Q: How does a small protein grip a helical surface where greasy side chains, which favor burial, lie beside charged ones, which need water or a partner? That is the problem posed by this DUF4189 domain-containing protein from Fusarium.

The target sequence is: MKLTLFTNAALAIPFLTGALAAPAQDGLEDKRAIDCSFEVKYQKDWVESGLDRYRFQLITNPRNDQHLKTYCDLYLGMVGFTINNQCFWGDAYYLDSSGARGPAGQKAVQDANNKACDDFEVITGCRTIRSF

The starting design, an 80-residue minibinder, is: QTKPKRYYEILLRLLNAKSSSKKQKKARIKAARRYIKAEGGDKKFQKAFAEALEFYENNGSKEKAKKLLEKYLKEIEKEQ

Predicted starting complex, target first:
Amino acid sequence: MKLTLFTNAALAIPFLTGALAAPAQDGLEDKRAIDCSFEVKYQKDWVESGLDRYRFQLITNPRNDQHLKTYCDLYLGMVGFTINNQCFWGDAYYLDSSGARGPAGQKAVQDANNKACDDFEVITGCRTIRSF
Amino acid sequence: QTKPKRYYEILLRLLNAKSSSKKQKKARIKAARRYIKAEGGDKKFQKAFAEALEFYENNGSKEKAKKLLEKYLKEIEKEQ
């Protein structure tokens, strides 16, 4: 009964093959896609001054220091949700940001990064990799 | 010198981007100005882009900001 019907339920597969014909190649053909990525990568968190403080590494590929500055501008412009936001060079480029202790502060920091990533994609056309 | 359609597309994406607050809108516009300035390019186009964003920010019409930039792009193309 179900032996071959799941092969028939693979009928959704023919729809997939039809869909494969067009969309995968748009970015390669007509439009010069921006070949870049920007990763926001969680590094660590700690308690500082009664708050949860988070560090993220910001990673450009290919390397683009203007993209680091652009992201920082976007994140720091949202200061009303997070506190003491700082971007700096160490052994890599980092963003430190504080939120309330516990899950609410974590959410505030995640939301700020998601909004900054959304705006970064709008401005630069690069894709973002959200590892937080 | 270039006349990058990309900057026009950036403006269109900015005008259509969702914004939850006036503060986020200002931060987005500031970041876009600095990004476009750092990318370099034709000085007349940079000025036109900055004026279109300033008009949009101060006067609040997406369509007028778009038309202003389109007019300047055409004018710059004619001079070249």

A: The binder begins with its second helix across the site. Its Ala31 and Ala32 meet the target's Leu74 and Ile123, while its Arg28 and Arg34 pair with the target's Asp119 and Asp73. Its first helix rests against target Val122. All structures and binding effects here are computed, and confirming them would take experiments.

Q: True or false: a binder mutant with Thr2→Ser and Glu70→Ala is predicted to outperform the starting design.

A: False, it is predicted to underperform. Neither position, in a loop and helix 4 respectively, keeps contact with the target before or after, so contacts don't explain the loss. The start remains the working design, which changes only when a mutant beats it.

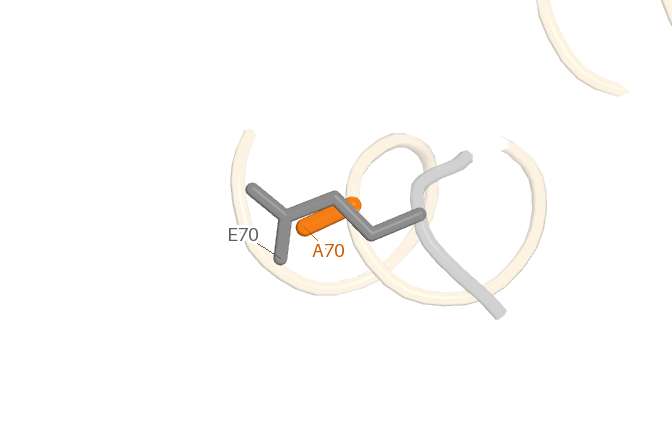
Binder Glu70→Ala, with the old side chain gray and the new one orange; target residues, blue in close-ups, are too distant to appear. Dashes in these pictures mark polar contacts in a single prediction; a bond that most other predictions lack is treated as absent in the text.

Q: Consider Arg28→Gln, Arg34→Leu and Tyr35→Phe. Do they raise, lower or preserve predicted binding?

A: They lower it sharply, leaving no reliable pose. These helix 2 substitutions remove the charges that pair with target Asp119 and Asp73, along with the hydroxyl of a tyrosine that hydrogen-bonds to target His67. Losing polar partners is a plausible cause, though no single substitution can be blamed.

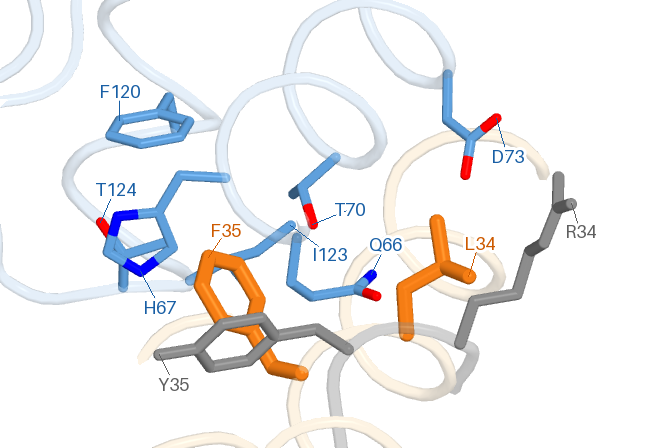
Tyr35→Phe and Arg34→Leu, overlaid on the earlier pose near target Gln66, His67, Asp73 and Ile123.

Q: Is the binder worse after Glu9→Ile and Ala31→Val?

A: Yes, it is expected to bind far worse. Binder Glu9, in helix 1, has no lasting target contact, while Ala31 sits against target Leu74. The mutant cannot be placed with confidence, so it is unclear which substitution does the damage.

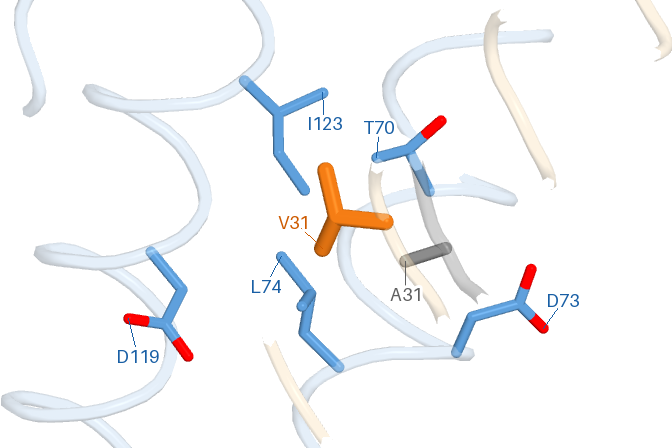
Ala31→Val, overlaid on the earlier pose near target Thr70, Asp73, Leu74 and Ile123.

Q: True or false: Ala27→Leu, Gly41→Ala and Lys67→Ser would beat the working design.

A: True, predicted binding improves, and all three are carried forward. In helix 2, Ala27 meets only target Gly77, whereas leucine also reaches Leu74 and Met78 as the pose shifts. Glycine has no side chain, which probably leaves room for leucine to settle between those hydrophobic neighbors. The loop and helix 4 substitutions make no steady contact but may still contribute.

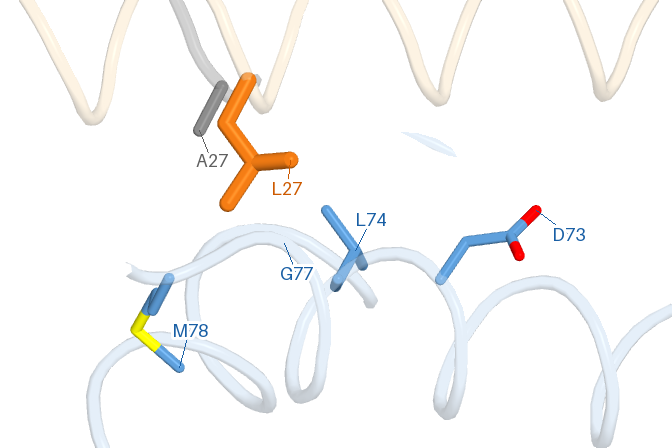
Ala27→Leu beside target Leu74, Gly77 and Met78, with the old binder overlaid on the new pose.

Q: Take Tyr8→Glu with Glu63→Met. Does binding rise, fall or hold?

A: It falls steeply in the prediction, and the pose becomes uncertain. Neither original residue, in helices 1 and 4, steadily touches the target. The contacts offer no explanation, though the binder's own fold might suffer.

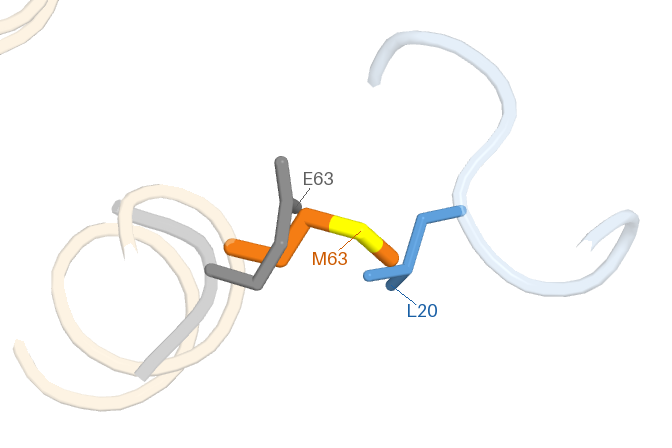
Glu63→Met, overlaid on the earlier pose near target Leu20.

Q: Does Leu14→Tyr alone make a worse binder?

A: Yes, a much worse one by prediction. Leu14, in helix 1, lies against target Val122, and the mutant has no dependable pose. An aliphatic side chain may suit that small hydrophobic contact better than a large ring with a polar tip.

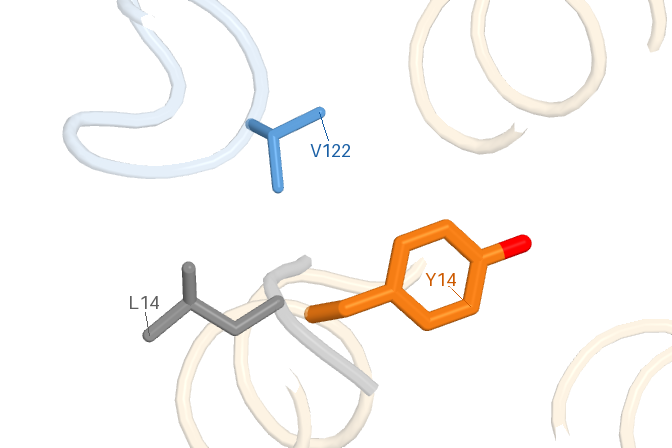
Leu14→Tyr beside target Val122.

Q: True or false: Arg28→Glu, Ala32→Phe and Lys66→Tyr would outperform the working design.

A: False, the mutant is predicted to fall far behind, with no trustworthy placement. Glutamate would put a negative charge where Arg28 pairs with target Asp119, and phenylalanine could crowd the spot where Ala32 meets target Ile123. Binder Lys66, in helix 4, has no steady contact. Repulsion and crowding are both plausible, but neither is isolated.

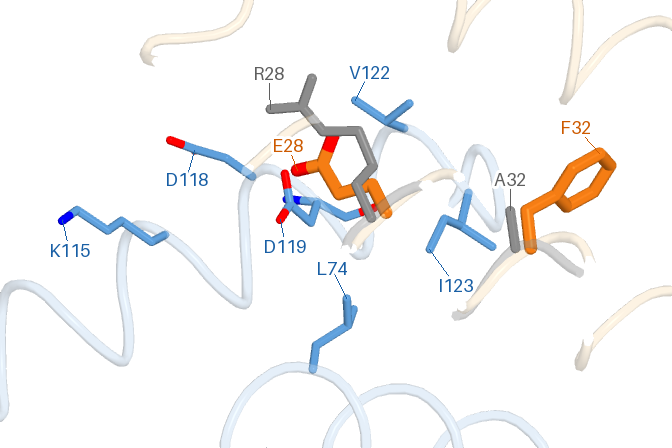
Arg28→Glu and Ala32→Phe, overlaid on the earlier pose near target Asp119, Val122 and Ile123.

Q: Consider Ile10→Val and Leu12→Phe. Do they raise, lower or preserve binding?

A: They greatly lower computed binding and leave the pose unresolved. In helix 1, Ile10 only grazes target Ile123 and Leu12 has no stable target contact. That hardly accounts for the loss, so altered packing within the binder is a possibility.

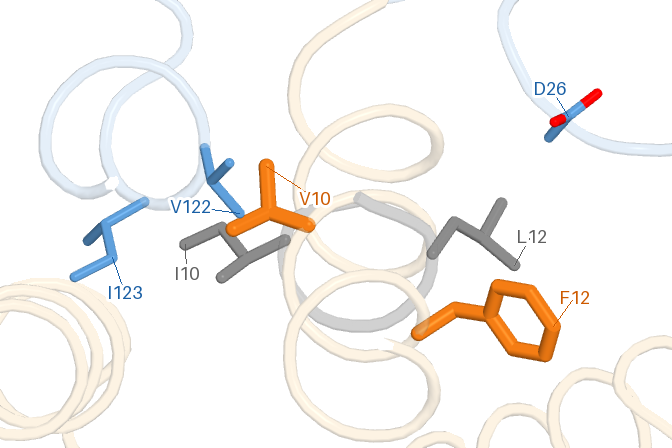
Ile10→Val and Leu12→Phe, overlaid on the earlier pose with target Asp26, Val122 and Ile123.

Q: Is the binder worse after Ala38→Gly?

A: No, it is predicted to bind better, and Gly38 stays. Ala38, in helix 2, rests on target Gln66, which glycine merely brushes. The pose shifts, so removing the methyl group may let the helix seat more comfortably, despite glycine's usual cost to helix stability.

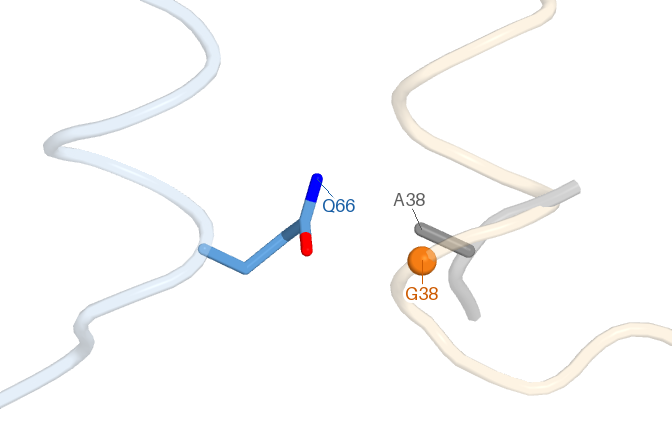
Ala38→Gly beside target Gln66.

Q: True or false: Leu14→Tyr combined with Leu27→Ser would come out ahead.

A: False, its predicted binding is far weaker. Tyr14 does keep the contact with target Val122 here, but Ser27 touches only target Gly77, giving up Leu74 and Met78. Binder Gln24 trades its hydrogen bond to target Asp119 for one to the Val79 backbone and a contact with Met78, while the backbone of binder Tyr35 gains a hydrogen bond to target Gln66. Lost hydrophobic packing may matter, but Leu14→Tyr is already damaging alone.

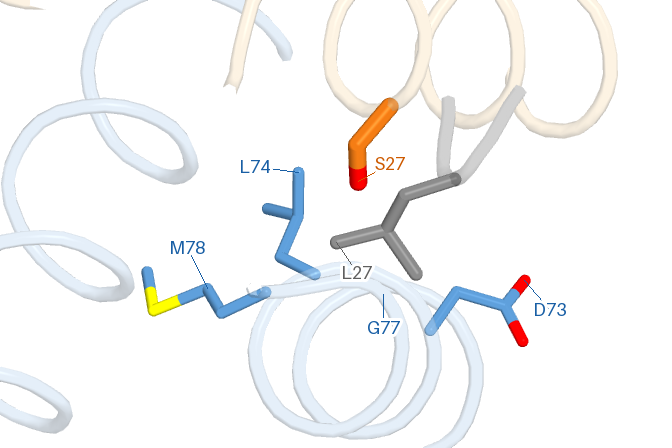
Leu27→Ser beside target Asp73, Leu74, Gly77 and Met78.

Q: What about Arg28→Leu by itself: is binding raised, lowered or preserved?

A: Predicted binding is lowered. Leucine touches target Asp119, Val122 and Ile123 but cannot form arginine's salt bridge. The pose shifts, and binder Leu14, Gln24 and Leu27 lose their respective contacts with target Val122, Asp119 and Leu74. The charge pair seems to help align the surrounding interface.

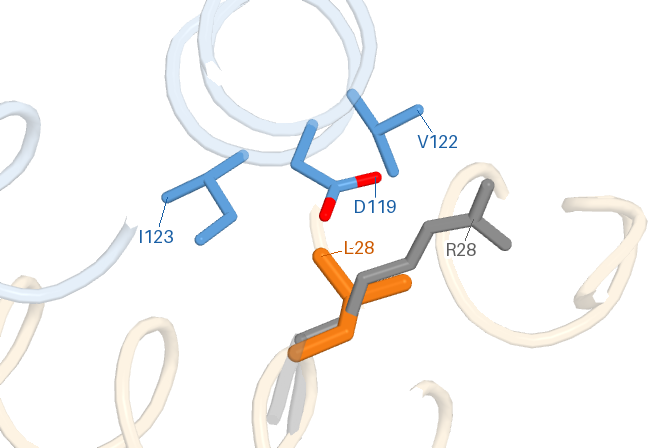
Arg28→Leu beside target Asp119, Val122 and Ile123.

Q: Does Gln24→Ala leave the binder worse off?

A: Yes, far worse in the prediction, with no convincing pose. Gln24, in helix 2, hydrogen-bonds to target Asp119, which alanine's methyl group cannot do. This suggests that the aspartate benefits from a neutral donor as well as from binder Arg28.

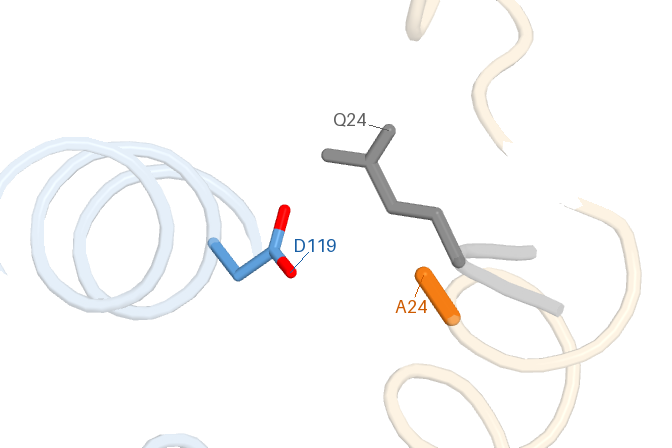
Gln24→Ala, overlaid on the earlier pose beside target Asp119.

Q: True or false: Arg13→His, Gln24→His and Arg34→Tyr would improve on the working design.

A: False, expected binding drops a long way and the placement is uncertain. Arg13, in helix 1, hydrogen-bonds to the backbone of target Val122 and Ile123, which the shorter histidine may not reach. The mutant also replaces the glutamine bonded to target Asp119 and the arginine paired with target Asp73. Any relief from removing that arginine's charge near target Lys69 is apparently outweighed.

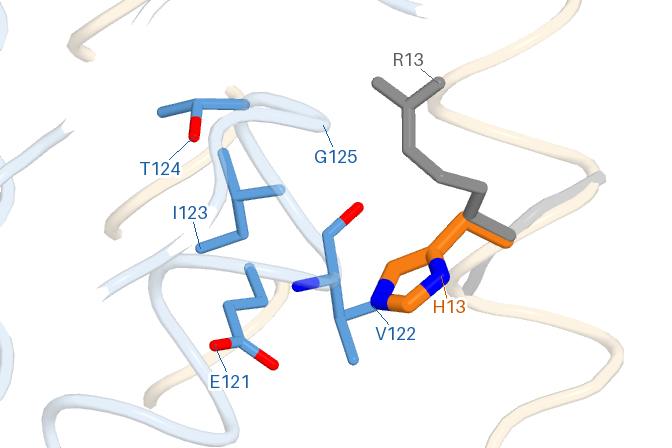
Arg13→His, overlaid on the earlier pose beside target Glu121 through Gly125.

Q: Consider Ala31→Val with Leu69→Phe. Does the pair raise, lower or preserve binding?

A: It raises predicted binding, and both are kept. Valine retains alanine's contact with target Leu74 and adds Asp73 and Ile123, plausibly filling a gap between target helices. As the pose shifts, target Gln66 gains a hydrogen bond from the backbone of binder Tyr35 and a contact with binder Glu39. Binder position 69, in helix 4, has no steady contact either way. The earlier loss with Val31 may therefore reflect Glu9→Ile or the different background.

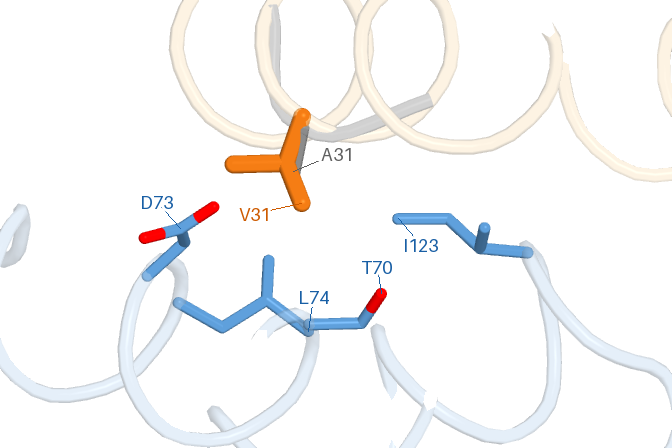
Ala31→Val beside target Thr70, Asp73, Leu74 and Ile123.

Q: Is the binder worse after Lys5→Gln and Lys78→Ala?

A: No, modelled binding is better, and both join the working design. The pose shifts, yet these positions in helices 1 and 4 have no lasting target contact before or after. The binder loses positive charge, but the contacts don't reveal why it improves.

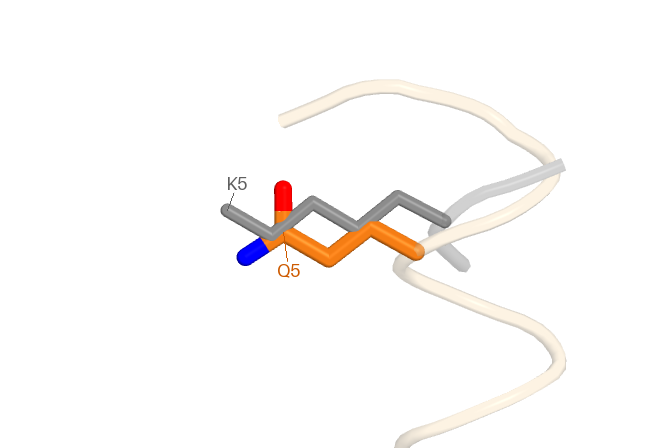
Lys5→Gln, with no target residue near enough to draw.

Q: True or false: Val31→Phe would outperform the working design.

A: False, it is predicted to underperform. Val31 now nestles among target Thr70, Asp73, Leu74 and Ile123, and phenylalanine keeps only Asp73 and Leu74. The pose moves, bringing binder Arg13 against target Gly125. The ring is probably too large for the space that valine fills.

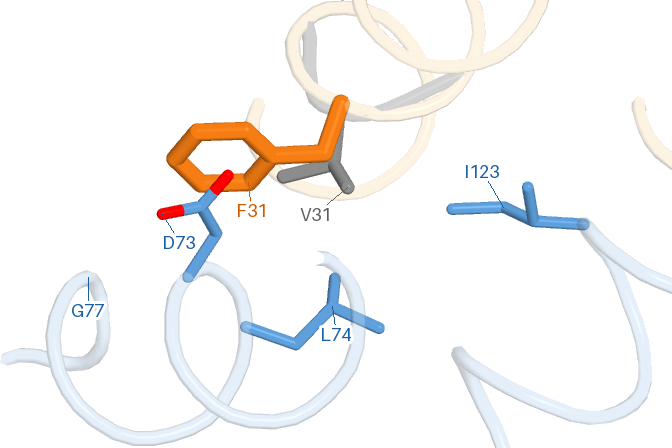
Val31→Phe near target Asp73, Leu74, Gly77 and Ile123, with the old binder overlaid on the new pose.

Q: Take Glu39→Leu. Does binding rise, fall or hold?

A: Predicted binding falls sharply. Glu39, in helix 2, lies against target Gln66, whereas leucine meets target Asp73 in a different pose. A polar side chain at this edge may help maintain the binder's orientation.

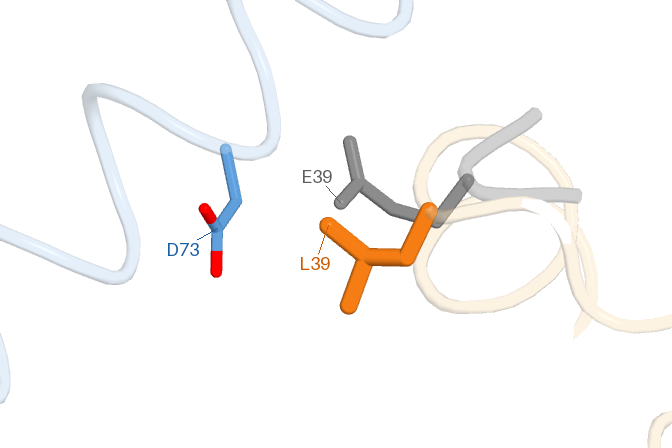
Glu39→Leu beside target Asp73, with the old binder overlaid on the new pose.

Q: Which design is best overall?

A: It is the one carrying Lys5→Gln, Ala27→Leu, Ala31→Val, Ala38→Gly, Gly41→Ala, Lys67→Ser, Leu69→Phe and Lys78→Ala. It is predicted to bind far better than the start, with a confidently modelled interface.

Its sequence is: QTKPQRYYEILLRLLNAKSSSKKQKKLRIKVARRYIKGEGADKKFQKAFAEALEFYENNGSKEKAKSLFEKYLKEIEAEQ

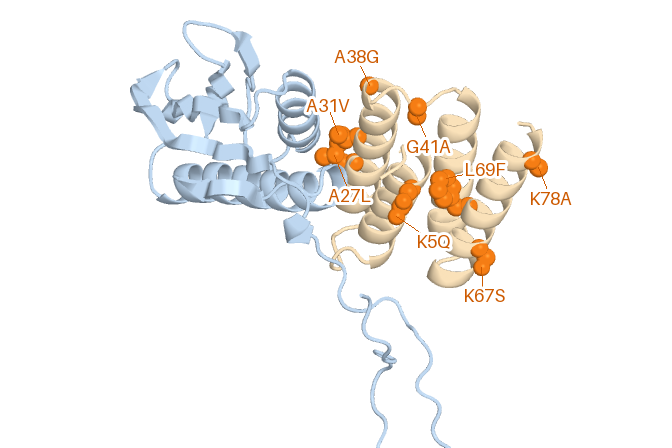
The final complex, with the target pale blue, the binder pale orange and side chains that differ from the start as orange spheres.

Q: What does this target want from a binder?

A: The predictions favor well-sized aliphatic side chains bordered by polar partners. Binder Leu27 covers target Leu74, Gly77 and Met78, binder Val31 and Ala32 meet target Ile123, and binder Leu14 rests on target Val122. Around them, the binder's Gln24 and Arg28 engage target Asp119, its Arg34 pairs with target Asp73, its Tyr35 hydrogen-bonds to target His67, and its Arg13 reaches the target backbone. Support for Arg13, Ala32, Arg34 and Tyr35 is less direct, since they change only alongside other residues, as does Leu27. Near target Gln66, the favored binder residues are glycine at 38 and glutamate at 39.

The predictions argue against aromatic bulk at binder positions 14 and 31, leucine at 39, and removing either partner of target Asp119. They also favor care away from the interface, where substitutions can move expected binding in either direction.